# Editing a helical minibinder against an HxlR-family regulator

The target was a bacterial transcriptional regulator of the HxlR family, possibly a single domain of the full protein.

Target sequence: MYERKIPINPDCGIEITMNVIGGKWKPWLINRIREGNHRPMDLQRAIPIATKRVLTQQLNELENMGVVYKIVYPVIPAKVEYFLTNLGESLLPIIDLMDEWGNNHRNLFE

Starting binder, 86 residues: MSIEEEMEVLREILELYSEGQEEIEAGWARFGDRALKLLRKAGASEKALERFTAAANKEYAAYMDEIMDGQDAVAERLNELEELAQ

Predicted starting complex, target first:
Amino acid sequence: MYERKIPINPDCGIEITMNVIGGKWKPWLINRIREGNHRPMDLQRAIPIATKRVLTQQLNELENMGVVYKIVYPVIPAKVEYFLTNLGESLLPIIDLMDEWGNNHRNLFE
Amino acid sequence: MSIEEEMEVLREILELYSEGQEEIEAGWARFGDRALKLLRKAGASEKALERFTAAANKEYAAYMDEIMDGQDAVAERLNELEELAQ
């Protein structure tokens, strides 16, 4: 179990948000699910350097936080699809602003 | 081979792992579809079909787990090289 190593101001909304979306792939995964990529294989296809196990772990964390939910289908092989909850959809404007800021400042950080 | 050359080779190998995982999934789907059709034709009960499905999925998960172990090892080596290159 990895709790926060350093206490942070509990009234800081940025910290709360970062605890939810602060994983390496989490904002990217939320965005890809919005775009219709619901299966781990579809998500992994876009970023081959992220292993299936790492992406699945990040998806499970998002599910535990209530950001996504999954549907498991009883077929061979078992099929799993991830979808945004209402909470997950509420993060999209934040993710869009992060993307916009990054795109507008590429020349400074690329 | 330089660090940068090794990192590029490892990225390509990770991509090949993902492609192999997709092919394994597709092949397992064909196996499952054909096996279930044969079992239904032979009169298998819905309970028997459910047991077969569960067993096939358990075998698939175990096989995929082994592939993912290899993929994880390559990814870990790539991460180590990226830290050294900083």

The target's site included Trp25, Met41, Gln44, Arg45, Lys52 and Arg53 in helices, along with Arg39, Pro48 to Thr51, and Pro74 to Ala78 in loops. Every structure and binding outcome here came from computation, not measurement. Each candidate was made by editing the running best binder and was then compared with it.

## Candidate 1: Gln71Tyr

Gln71, on the binder's second helix, rested against the target's Thr51. Replacing it with tyrosine was predicted to stabilize the complex, and this candidate became the running best. Tyr71 lay against the target's Gln44 and Lys52 and hydrogen-bonded to Gln44 and the Pro48 backbone. A broad ring tipped with a hydroxyl probably suited this spot by supplying both packing and polar bonding.

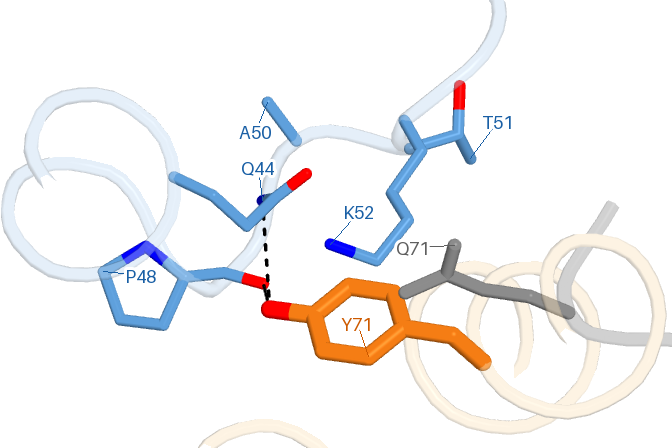
Gln71Tyr beside the target's Gln44, Pro48, Thr51 and Lys52, with the old side chain gray, the new one orange and target residues blue. These views use one predicted model apiece and draw its polar contacts as dashes; the description keeps to bonds found in a majority of the models.

## Candidate 2: Tyr71Met

Methionine replaced the tyrosine that bridged the target's Gln44, Pro48 and Lys52. Predicted affinity fell sharply, so Tyr71 stayed. Met71 touched only Gln44 and made no hydrogen bonds, suggesting that hydrophobic bulk alone was not enough.

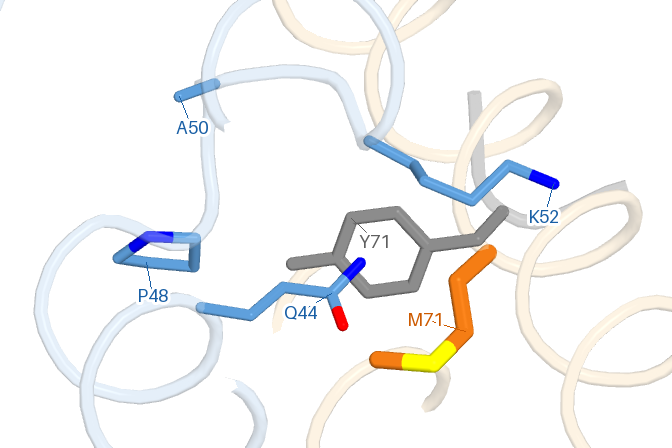
Tyr71Met with the target's Gln44, Pro48 and Lys52.

## Candidate 3: Ala56Thr

Ala56, on the second helix, sat against the target's Ile76. With threonine there, computed binding was essentially unchanged, and alanine was retained. Thr56 met the same isoleucine, so its extra size apparently fitted without adding anything useful.

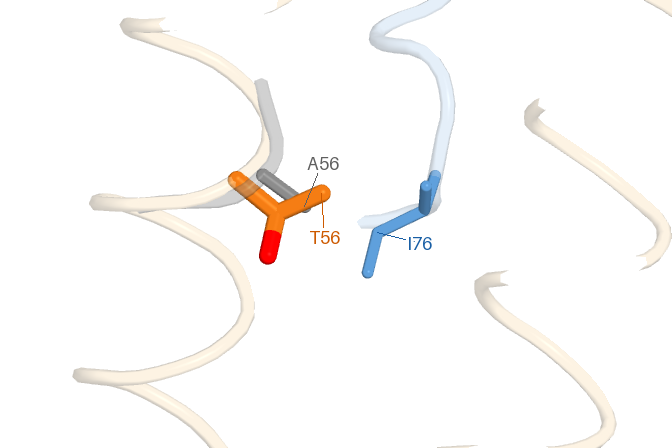
Ala56Thr next to the target's Ile76.

## Candidate 4: Glu22Gln and Asn79Phe

Glu22, on the first helix, touched the target's Met41 and formed a salt bridge with Arg45. Asn79, on the second, lay against the target's Ile49 and hydrogen-bonded to its backbone. Together the edits were expected to hurt, and neither was kept. Gln22 traded the salt bridge for a hydrogen bond, while Phe79 left Ile49 and only grazed the target's Lys24. Either loss could have been responsible.

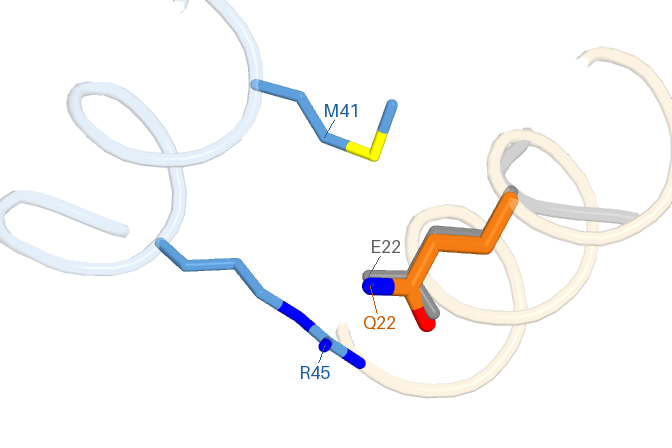
Glu22Gln with the target's Met41 and Arg45.

## Candidate 5: Asn57Leu

Asn57, on the second helix, hydrogen-bonded to the backbone of the target's Val75 and Ala78 and touched Pro77 and Ala78. Leucine was predicted to destabilize the complex severely and was discarded. It fitted against the target's Ile76, Pro77 and Ala78, but the binder's Leu36 lost touch with Ile76. Although similar in size, leucine lacks asparagine's amide, which probably left the loop's backbone without a polar partner.

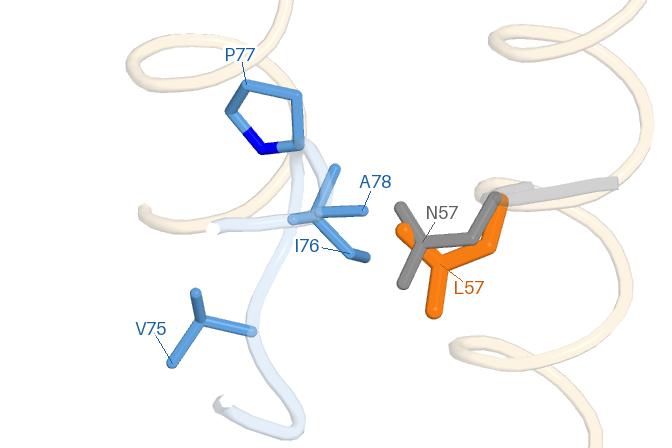
Asn57Leu against the target's Val75 to Ala78.

## Candidate 6: Asp72Arg

Asp72, on the second helix, touched the target's Thr51 and Lys52, hydrogen-bonded to the Lys52 and Arg53 backbone, and formed a salt bridge with Arg53. Predicted affinity decreased with arginine, and the edit was dropped. The binder shifted, with Arg72 now touching the target's Pro48 and bonding to its backbone. A long, positive side chain presumably could not replace a short acid that accepted backbone hydrogen bonds beside basic residues.

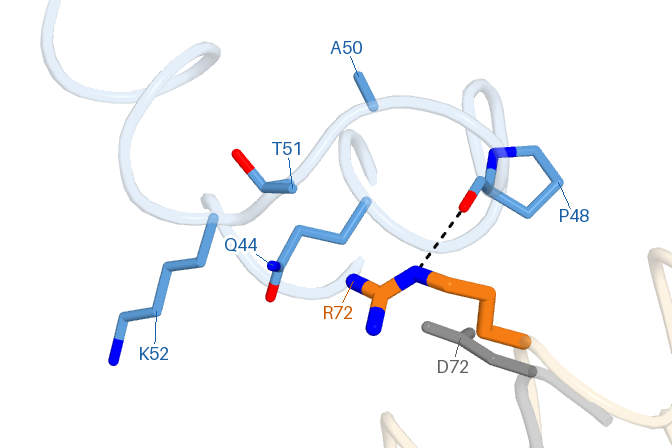
Asp72Arg near the target's Pro48, Thr51 and Lys52, with the old binder laid onto the new pose.

## Candidate 7: Asn79Gln

Asn79, which touched the target's Ile49 and bonded to its backbone, was lengthened to glutamine. Computed binding went up, making this the running best. Gln79 made the same contacts, so they did not explain the gain, though the extra methylene may have let the amide reach the backbone more comfortably.

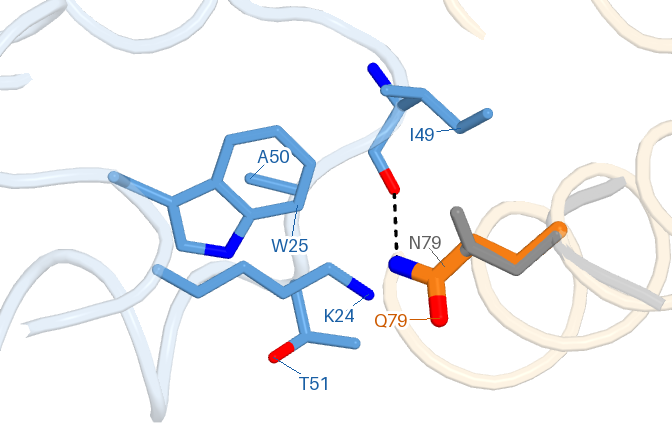
Asn79Gln beside the target's Ile49, Ala50 and Thr51.

## Candidate 8: Ala29Glu

Ala29, on the first helix, only brushed the target's Ile76 and Pro77. Glutamate left predicted affinity about level and was not adopted here. Glu29 reached Pro77, and the binder's Gln21 met the target's Met41, but these additions evidently counted for little.

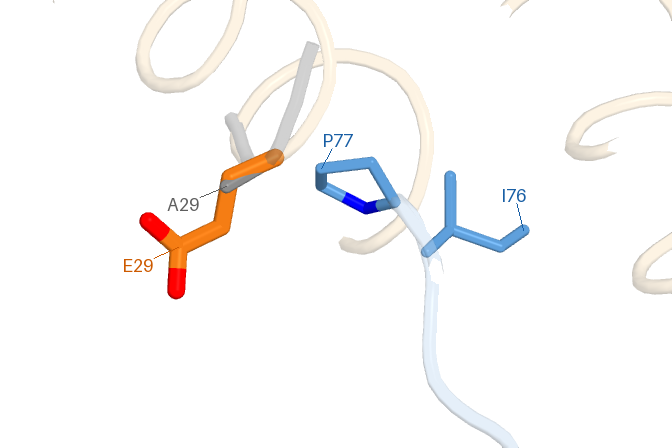
Ala29Glu near the target's Ile76 and Pro77.

## Candidate 9: Glu82Met

Glu82, late in the second helix, leaned on the target's Ile49. Methionine was expected neither to help nor to hurt, so the running best stood. Met82 kept that contact, while the binder's Leu14 lost the target's Pro48. The carbon portion of either side chain probably covered Ile49 adequately.

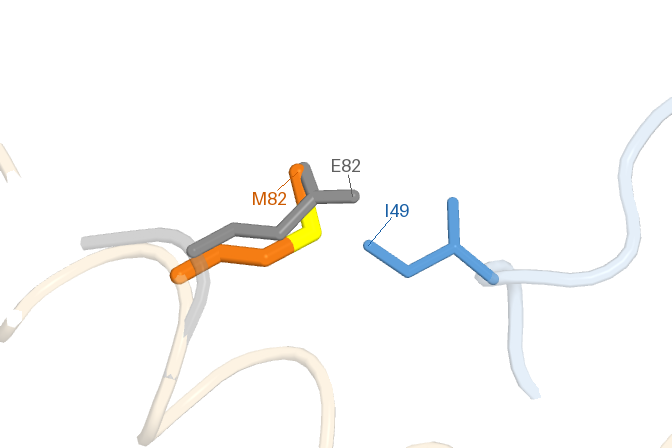
Glu82Met against the target's Ile49.

## Candidate 10: Ala29Glu and Glu82Met

These edits were combined, replacing the alanine that skimmed the target's Ile76 and Pro77 and the glutamate on its Ile49. Computed binding hardly moved, and the pair was set aside. Glu29 touched Pro77 and Met82 touched Ile49, as each had separately, with no sign of cooperation.

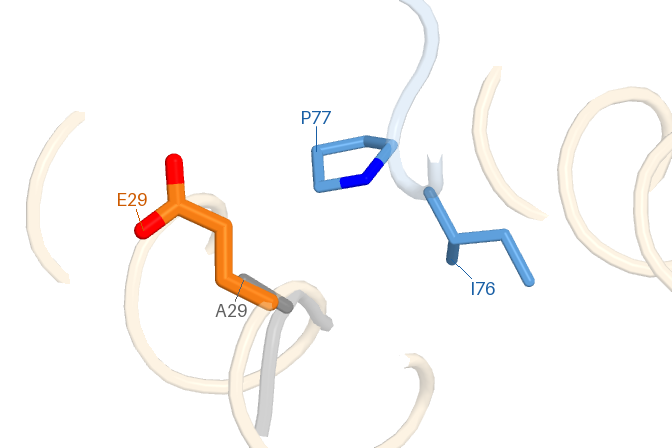
Ala29Glu with the target's Ile76 and Pro77.

## Candidate 11: Ser18Gly and Tyr71Asn

Ser18, on the first helix, touched the target's Arg45, while Tyr71 spanned its Gln44, Pro48 and Lys52. Predicted affinity dropped steeply, and both edits were rejected. Gly18 bonded to Arg45 through its backbone, and Asn71 scarcely reached Gln44. Asparagine was probably too short, but glycine can also weaken a helix, and the two effects could not be separated.

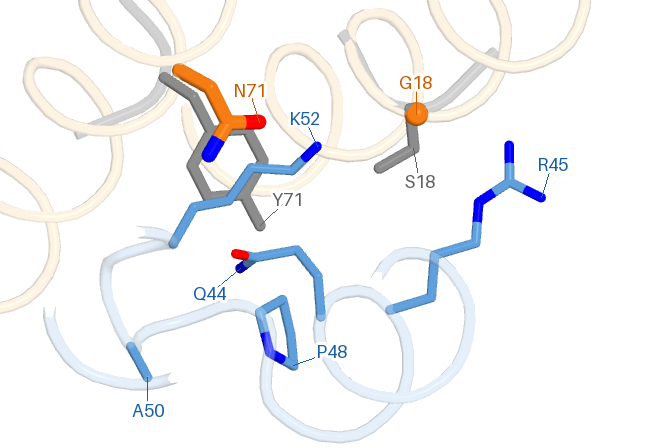
Tyr71Asn and Ser18Gly with the target's Gln44, Arg45, Pro48 and Lys52.

## Candidate 12: Ala29Glu and Glu59Ala

Ala29 lay at the fringe of the target's Ile76 and Pro77, and Glu59, on the second helix, had no lasting target contact. The edits made no real difference to predicted affinity and were not kept. Glu29 only grazed the loop and Ala59 made no firm contact, which likely explained the indifference.

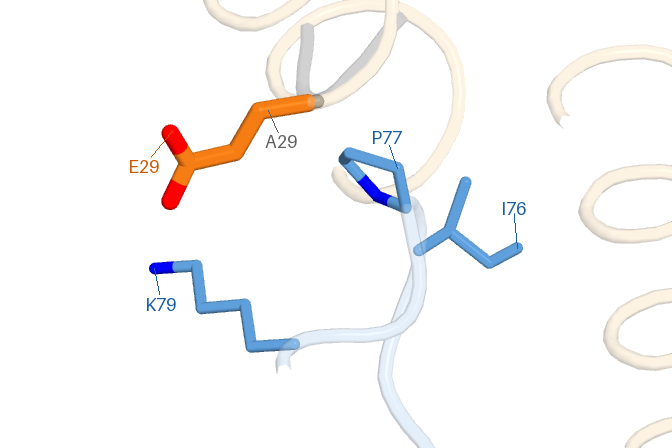
Ala29Glu near the target's Ile76, Pro77 and Lys79.

## Candidate 13: Glu22Asn and Ala29Leu

Glu22 touched the target's Met41 and paired with Arg45, while Ala29 made only glancing contact with Ile76 and Pro77. Computed binding went down, leaving the running best in place. Leu29 reached Pro77, but Asn22 had almost withdrawn from both partners. As in candidate 4, a lost salt bridge was a plausible cause, again confounded by a second edit.

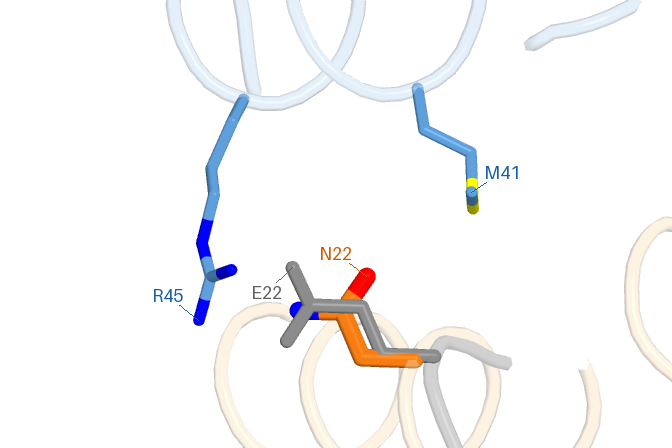
Glu22Asn with the target's Met41 and Arg45.

## Candidate 14: Tyr71Gln

Tyr71, bonded to the target's Gln44 and Pro48, was returned to glutamine. The reversal was expected to hurt badly, and tyrosine remained. Gln71 settled back on the target's Thr51. The binder's Ser18 and Asp65 regained their starting contacts, while Leu14 lost the target's Pro48 and Glu15 its Arg45. Position 71 thus seemed to influence how both helices were seated.

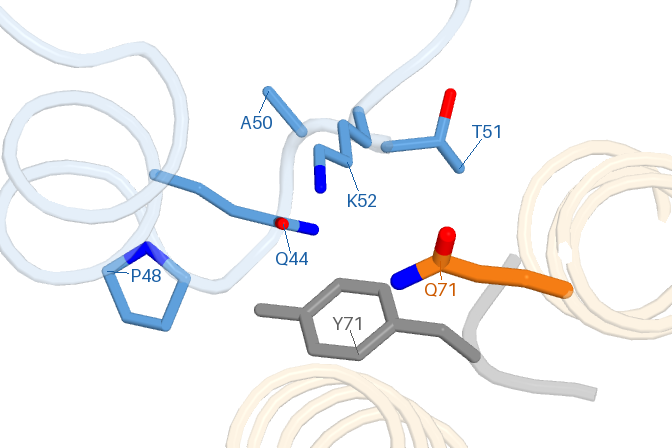
Tyr71Gln among the target's Gln44, Pro48, Thr51 and Lys52.

## Candidate 15: Val9Ile

Val9, early in the first helix, had no consistent contact with the target. Predicted affinity held steady with isoleucine, and the edit was passed over. Ile9 also stayed off the interface, where an added methylene was unlikely to matter.

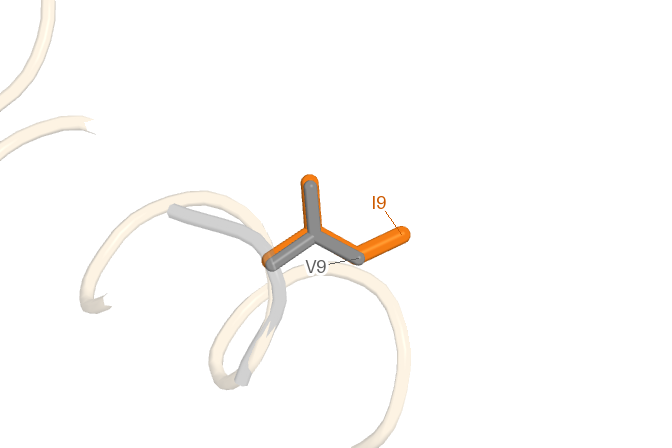
Val9Ile, with no target residue near enough to draw.

## Candidate 16: Ala29Glu and Ile67Phe

Ala29 brushed the target's Ile76 and Pro77, and Ile67, on the second helix, had no persistent target contact. Predicted affinity increased, and both edits entered the running best. Neither new side chain engaged the target firmly. Elsewhere, the binder's Gln21 and Glu25 met the target's Met41 and Asp65 paired with its Lys52, while Gln21 lost a hydrogen bond and Glu22 some packing.

Since Ala29Glu alone had been neutral, the comparison pointed to Phe67, perhaps acting with Glu29. The ring may have adjusted the binder's internal packing, but direct contacts offered no explanation.

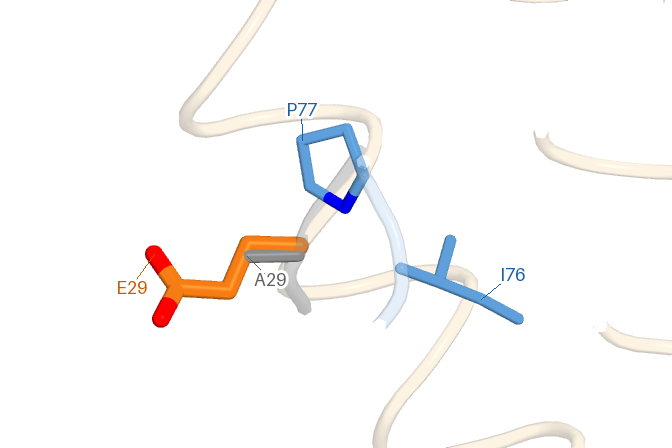
Ala29Glu beside the target's Ile76 and Pro77.

## Candidate 17: Asn57Leu

Asn57 still hydrogen-bonded to the backbone of the target's Val75 and Ala78 when leucine was tried in this newer background. The edit was predicted to destabilize the complex and was not retained. Leu57 lay along Ile76 to Ala78 without those bonds. The penalty was milder than before but again suggested that packing could not replace the amide.

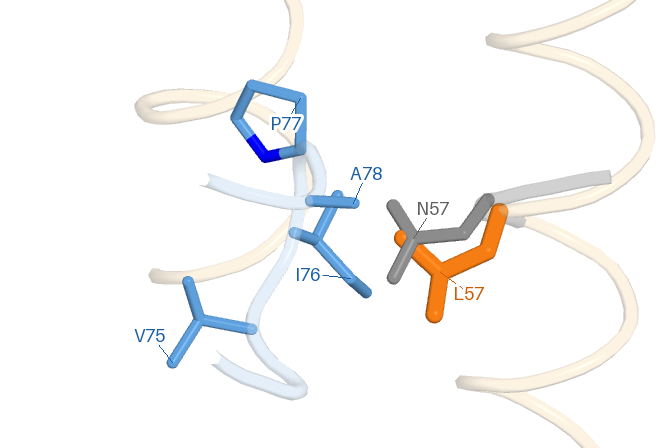
Asn57Leu along the target's Val75 to Ala78.

## Candidate 18: Asp72Leu

Asp72 touched the target's Thr51 and Lys52 and bonded to the Lys52 and Arg53 backbone. With leucine, computed binding went down drastically, so aspartate stayed. No reliable binding arrangement emerged, leaving the new contacts unknown. Like arginine, leucine cannot accept those backbone hydrogen bonds, which probably helped anchor the helix.

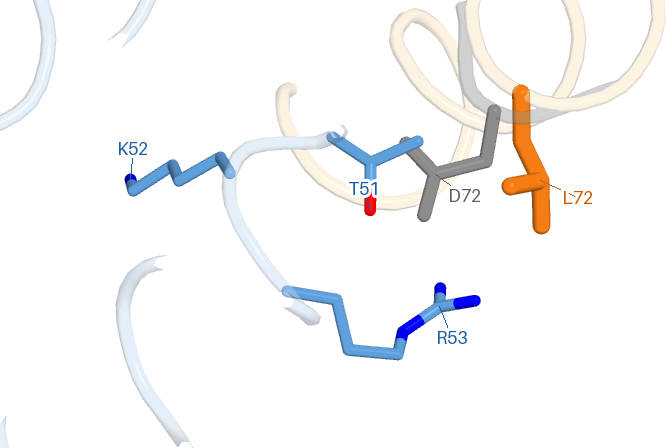
Asp72Leu with the target's Thr51, Lys52 and Arg53.

## The overall best design

Candidate 16 ranked highest, carrying Ala29Glu, Ile67Phe, Gln71Tyr and Asn79Gln. Its predicted affinity was far above that of the starting binder, and its interface was modelled with confidence.

Final sequence: MSIEEEMEVLREILELYSEGQEEIEAGWERFGDRALKLLRKAGASEKALERFTAAANKEYAAYMDEFMDGYDAVAERLQELEELAQ

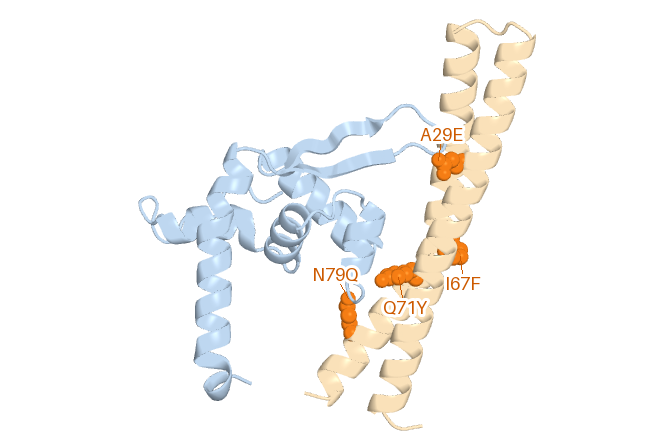
The final complex, with the target pale blue, the binder pale orange and side chains that differ from the start as orange spheres.

## What this target wants from a binder

The predictions favored polar side chains that reached the target's exposed backbone: Asn57 at the target's Val75 and Ala78, Asp72 at its Lys52 and Arg53, and Gln79 at its Ile49. Binder position 71 favored tyrosine, with its ring against the target's Gln44 and its hydroxyl available for hydrogen bonding.

Around these anchors, the binder's Trp28, Leu36, Phe52, Thr53, Ala56 and Tyr60 covered the target's Ile76 and Pro77. Its acidic Glu15, Glu22, Glu25, Asp65 and Glu76 paired with the target's Arg39, Arg45, Lys52 and Arg53. Most of these supporting positions went untested. Phe67 appeared to help indirectly, while positions 9, 29, 56, 59 and 82 tolerated change.

The predictions argued against leucine at 57, leucine or arginine at 72, replacing Tyr71 with a smaller side chain and, less certainly, removing the charge at 22. Above all, they disfavored trading a backbone hydrogen bond for hydrophobic bulk.